Side-chain swaps in a minibinder against bis(5'-nucleosyl)-tetraphosphatase

The target was bis(5'-nucleosyl)-tetraphosphatase [asymmetrical] from the Terrabacteria group.

Target sequence: MKKEKSCGAIVIKKDADGYKTLLIKHNKGHWSFPKGHVENNETEEQTALREIKEETNLDVSLDTRFRRVSTYSPYEGAVKDVVFFIAEAKSGDIRPQIEEVSTCKWLDFDKAENLITFKNDKNIFREAKDFIAEHYQ

Starting binder sequence: MDYFNVVQKAIEKASKEALKYLFKRVKEFLKERGKEVSEETAKDFIELIKSGEILSSEDVRDFLKQVAGVSDDESNELLKYMYEVLKQQ

The two are predicted to dock like this:
């Protein structure tokens, strides 16, 4: 049985208008959150931070109180977990990793939810919105 | 009626040559319906199915609508067509 794991985060920031989240457009054309494969002996948190930095150039702080996992079988005999945390952007200019990411956008939550391509990501984002409403001000 | 699972399994088993043929046939199918996409977009679509980022016929419809304006009915027809193409190998 082959097991694969990717980790990333729903990245947010607060500005004068309220909270925004970062969506990335992959070169394959879909909009989602930054994420990538666990490498070497990384923890889930280390992977998420590294992938966010690689794909967007952002430094963030993770909020691991929010942890959601999407599990599926990409091919026979394999299982893949994708773990998402919430992350707050600290600072830094967005710079998409051209090899995999064509665009990064900060969007208010309603626009972000509409733009996310796949339903599983939309569902996780909705859960993140509820968490943010409860725990962030 | 829902061809996604049989298409996914067929893609998993397909040779590189069969997948290259599939890319061209998908592009042609969409062009005939006014939805011209690049060969790279057709390849990316199939790779998203193979990687498991597209997990259902609903994901297929959502992706193709977003990148190429393909209707739900056209996406469902495409899935059936893809299965037929792959069965012929």
């Amino acid at each position: 049985m082959k097991k694969e794991k990717s980790c990333g985060a729903i990245v947010i920031k607060k500005d004068a208008d309220g909270y925004k989240t970062l969506l990335i457009k992959h070169n394959k054309g879909h909009w989602s959150f930054p994420k990538g494969h666990v490498e070497n002996n990384e923890t889930e948190e280390q992977t998420a931070l590294r992938e966010i930095k690689e794909e967007t150039n952002l430094d963030v702080s993770l909020d691991t109180r929010f942890r959601r996992v999407s599990t599926y079988s990409p091919y026979e005999g394999a299982v893949k977990d994708v773990v998402f945390f919430i992350a707050e952007a600290k600072s830094g200019d967005i710079r998409p990793q051209i090899e995999e990411v064509s665009t990064c956008k900060w969007l208010d939550f309603d626009k972000a939810e509409n733009l996310i391509t796949f339903k599983n990501d939309k569902n996780i984002f909705r859960e993140a919105k509820d968490f943010i409403a409860e725990h962030y001000q | 009626m829902d061809y996604f699972n049989v298409v996914q399994k067929a893609i998993e088993k397909a040779s590189k040559e069969a997948l290259k043929y599939l890319f061209k046939r998908v592009k042609e199918f969409l062009k005939e319906r006014g939805k011209e996409v690049s060969e790279e977009t057709a390849k990316d679509f199939i790779e998203l199915i193979k990687s498991g980022e597209i997990l259902s016929s609903e994901d297929v419809r959502d992706f193709l609508k977003q990148v190429a304006g393909v209707s739900d009915d056209e996406s469902n027809e495409l899935l059936k067509y893809m299965y037929e193409v792959l069965k012929q190998q």

Every complex described here was modeled, and its binding outcome was predicted rather than measured.

In the first trial, the binder swap Glu53Lys was predicted to destabilize the complex severely. Glu53, in a binder loop, had formed a salt bridge with target Lys35, whereas the variant could not be placed reliably on the target. Repulsion between the lysines was a plausible cause. The starting sequence remained the working design.

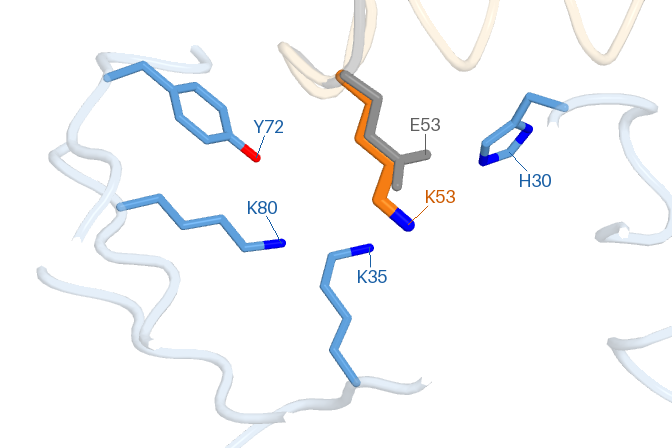
Glu53Lys laid onto the earlier pose, with the old side chain gray, the new one orange, and target His30, Lys35, Tyr72 and Lys80 blue. These views use one predicted model apiece and draw its polar contacts as dashes; the text follows the consensus of the predictions, so the two can differ.

Leu55Gln, in the same loop, was predicted to stabilize the complex greatly. Glutamine kept leucine's contact with target Tyr72 and added a hydrogen bond to target Asn120, which a hydrocarbon side chain cannot make. Binder Asp59 also gained a hydrogen bond to the backbone of target Lys119. These gains apparently outweighed the loss of binder Glu53's salt bridge, and the swap entered the working design.

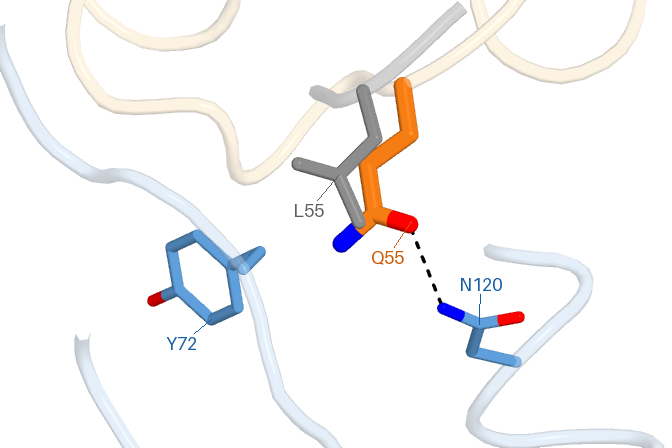
Leu55Gln with target Tyr72 and Asn120.

For Glu53Arg, the prediction was a large destabilization. By now Glu53 only grazed target His30, Tyr72 and Phe118, yet arginine left the binder without a dependable placement. Positive charge therefore seemed unwelcome here even with no salt bridge to break.

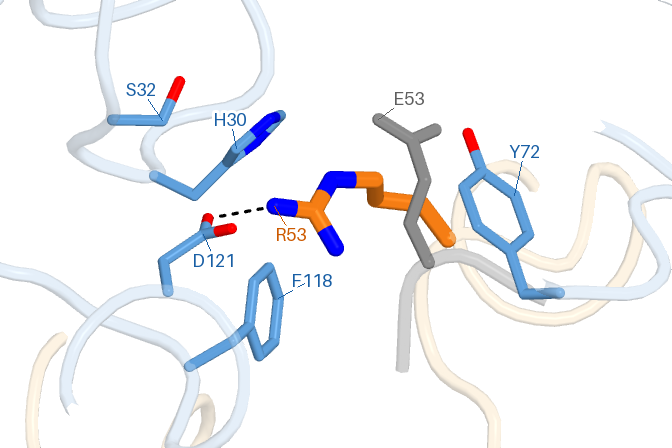
Glu53Arg near target His30, Tyr72 and Phe118.

Asp44Glu, in binder helix 3, was predicted to destabilize the complex sharply. Aspartate had rested against target Lys28, while the variant's position was uncertain. Since the swap preserved charge and added only a methylene group, side-chain length probably mattered.

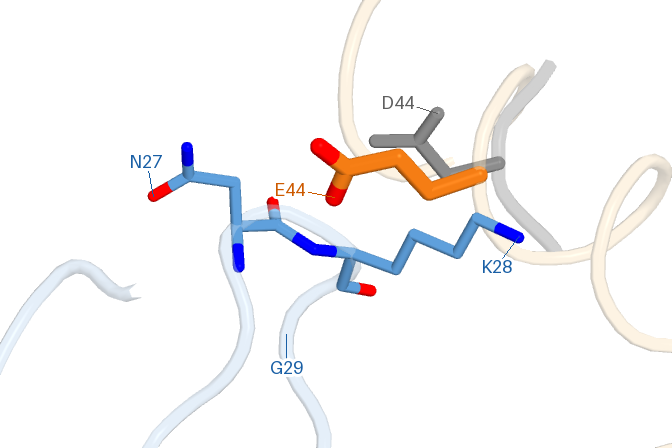
Asp44Glu beside target Asn27, Lys28 and Gly29.

The next trial, Gln66Val in helix 4, brought a large predicted destabilization. Glutamine had lain against target Thr117, hydrogen bonding to it and to the backbone of target Leu115. Valine, shorter and nonpolar, merely brushed target Gly29 and Thr117, and binder Phe63 traded its contact with Thr117 for target Lys28. Binder Glu53 recovered its salt bridge, evidently without making up the loss.

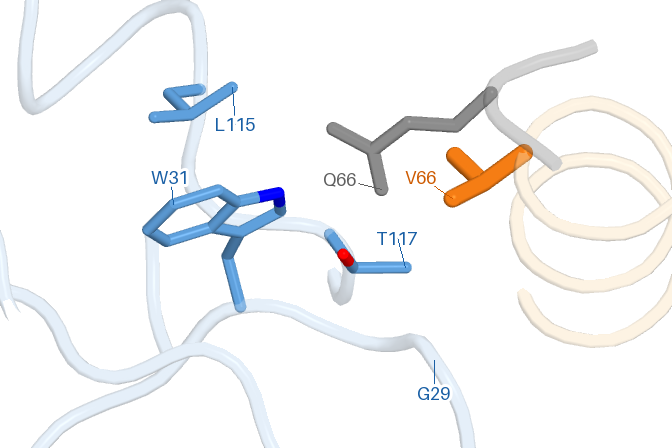
Gln66Val with target Gly29, Trp31, Leu115 and Thr117.

Ser51Lys, in helix 3, was predicted to destabilize the complex strongly. Neither residue made more than glancing contact around target Tyr72 and Pro74. Binder Glu47 lost its salt bridge to target Lys28 while binder Glu53 regained its own, an exchange that did not explain so large an effect.

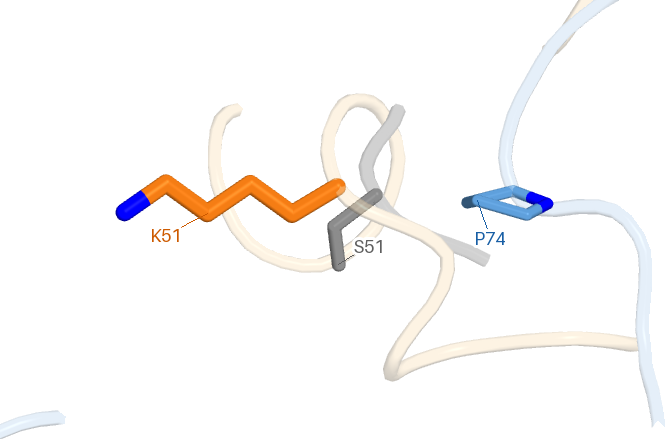
Ser51Lys near target Pro74.

In helix 1, Glu12Arg was predicted to stabilize the complex. Glutamate had no persistent target contact in the working design. Arginine, a long hydrogen-bond donor, bonded to the backbone of target Ser73 and Pro74 and lay against target Tyr75. Engaging this loop seemed worth the loss of binder Glu47's salt bridge and of binder Val67's contact with target Gly29. The swap was carried forward alongside Leu55Gln.

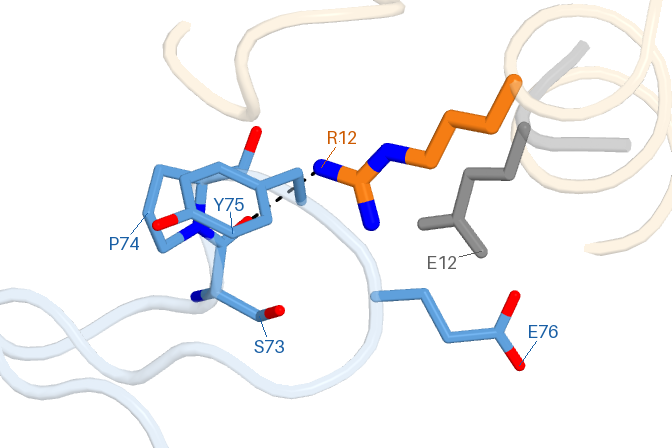
Glu12Arg with target Ser73, Pro74, Tyr75 and Glu76.

Leu48Trp, in helix 3, was predicted to destabilize the complex greatly. Leucine had nestled against target Lys28, and no trustworthy arrangement emerged with tryptophan. The indole ring may have been too bulky for the space.

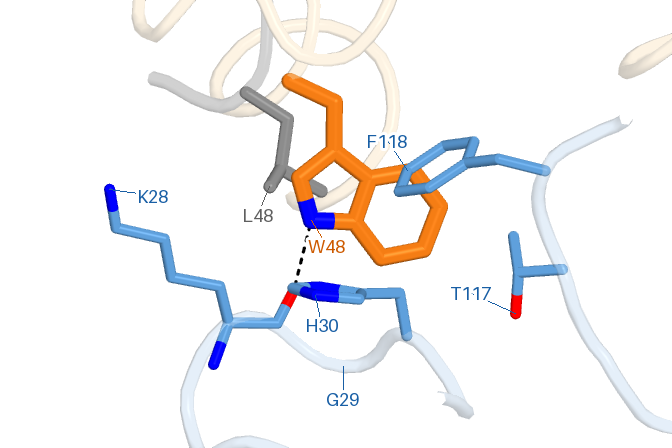
Leu48Trp near target Lys28, His30 and Phe118.

Tried again in the updated working design, Glu53Lys gave a large predicted destabilization. Both side chains only skimmed target His30, Tyr72 and Phe118, and a faint contact with target Lys28 disappeared. These contacts explained little, although the result fitted a penalty for positive charge near the target's lysines.

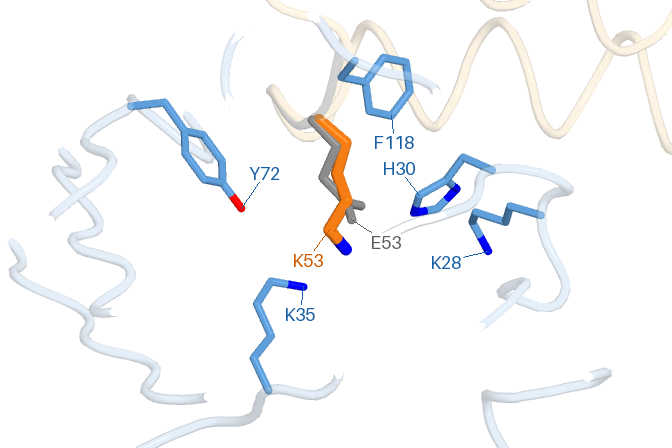
Glu53Lys with target Lys28, His30, Lys35, Tyr72 and Phe118.

The reversal Gln55Leu was predicted to destabilize the complex severely. Leucine still leaned on target Tyr72, but the hydrogen bond to target Asn120 was gone. With no other contact changing, this trial pointed to that bond as the likely source of glutamine's advantage.

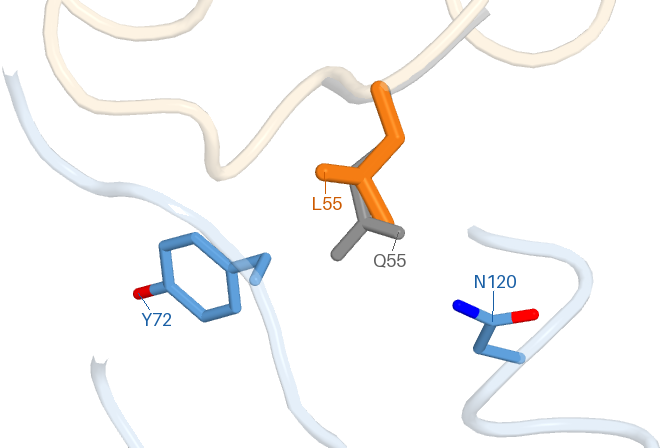
Gln55Leu with target Tyr72 and Asn120.

A large destabilization was predicted for Leu48Glu. Glutamate kept the contact with target Lys28 and both touched and hydrogen bonded to target His30. Binder Glu53 also engaged target His30 and Tyr72, while binder Asp59 lost its bond to the backbone of target Lys119. That loss, or the cost of drawing a charged group out of water, may have exceeded the value of the added contacts.

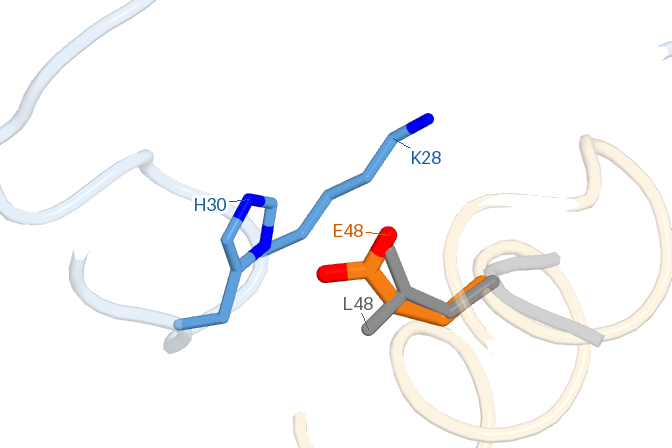
Leu48Glu beside target Lys28 and His30.

Leu48Lys was predicted to destabilize the complex strongly as well. Where leucine had met target Lys28, lysine yielded no reliable binding geometry. Like charges may have repelled, but the glutamate result suggested that this site tolerated neither sign of charge.

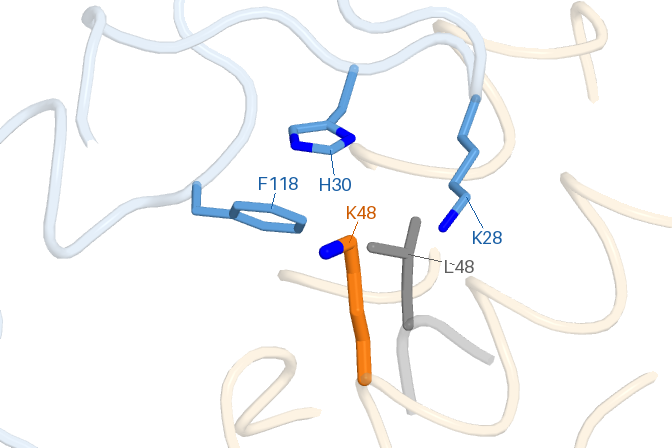
Leu48Lys beside target Lys28, His30 and Phe118.

Arg12Met was predicted to destabilize the complex. Methionine, whose side chain cannot donate hydrogen bonds, only brushed target Ser73 and Pro74 and gave up the contact with target Tyr75. Although binder Val67 returned to target Gly29, a long nonpolar chain appeared to be no substitute for arginine's guanidinium group.

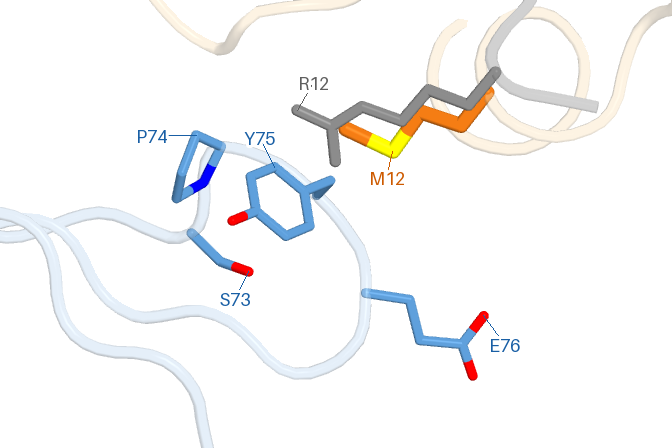
Arg12Met with target Ser73, Pro74, Tyr75 and Glu76.

Asn5Glu, in helix 1, left the predicted stability of the complex essentially unchanged. Neither residue had a lasting contact with the target, which probably made the added charge unimportant. The working design kept asparagine.

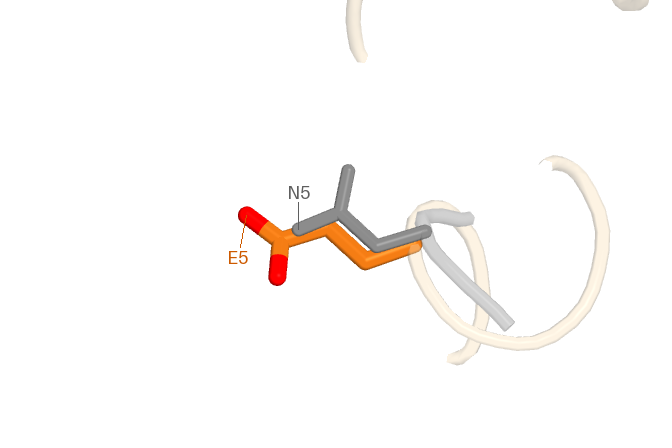
Asn5Glu, with no target residue close enough to be drawn.

With Leu48Asp, the complex was predicted to be heavily destabilized. Leucine's fit against target Lys28 gave way to an uncertain placement of the binder. Aspartate resembles leucine in branching but is shorter and charged, so the result supported a need for nonpolar surface here.

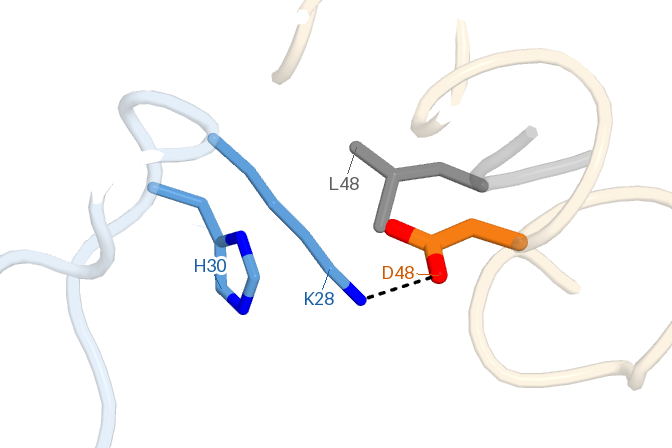
Leu48Asp beside target Lys28 and His30.

Asp62Ser, in helix 4, was predicted to stabilize the complex. Aspartate had scarcely reached target Thr117, whereas serine sat against it and hydrogen bonded to its backbone. Binder Leu48 also gained contact with target His30, and binder Phe63 and Val67 with target Gly29. The small, neutral side chain may have let the helix settle closer, and the swap joined the working design.

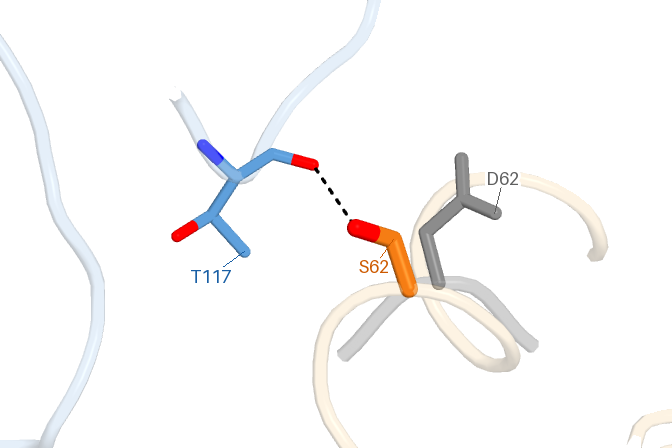
Asp62Ser with target Thr117.

For Gln66Tyr, the prediction was a destabilized complex. Tyrosine lay against target Leu115 but lost glutamine's hydrogen bonds to that residue's backbone and to target Thr117. Together with the valine result, this suggested that the amide's bonds mattered more than nonpolar contact. Glutamine was retained.

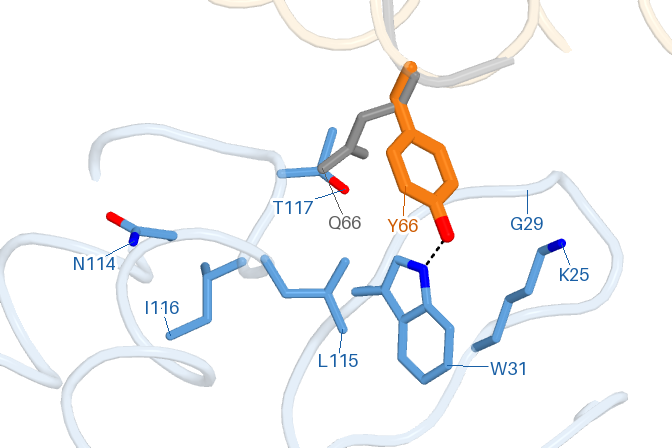
Gln66Tyr near target Trp31, Asn114, Leu115 and Thr117.

The best design overall was Glu12Arg + Leu55Gln + Asp62Ser. Its interface was modeled with confidence, and its complex was predicted to be far more stable than the starting one.

Final binder sequence: MDYFNVVQKAIRKASKEALKYLFKRVKEFLKERGKEVSEETAKDFIELIKSGEIQSSEDVRSFLKQVAGVSDDESNELLKYMYEVLKQQ

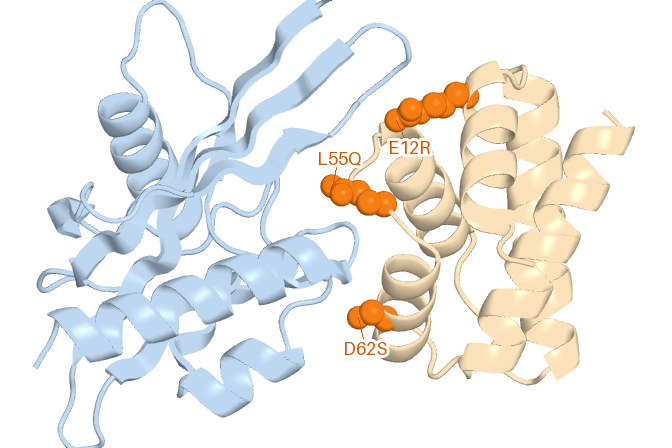
The final complex, with the target pale blue, the binder pale orange and side chains that differ from the start as orange spheres.

Overall, the predictions favored a binder that offered hydrogen bonds to the target's loop backbones and nearby polar side chains. That meant arginine at binder position 12 for the backbone of target Ser73, glutamine at 55 for target Asn120, serine at 62 for the backbone of target Thr117, and glutamine at 66 for target Leu115 and Thr117. Binder Ile54, Asp59 and Phe63 gathered around target Phe118, and binder Glu58 formed a salt bridge with target Lys119, although no trial tested those positions.

Beside target Lys28, the predictions preferred a short aspartate at binder position 44 and a medium-sized, nonpolar leucine at 48. They argued against charge or a bulky ring at 48, lysine at 51, positive charge at 53, and trading the hydrogen bonds at 12, 55 or 66 for nonpolar contact.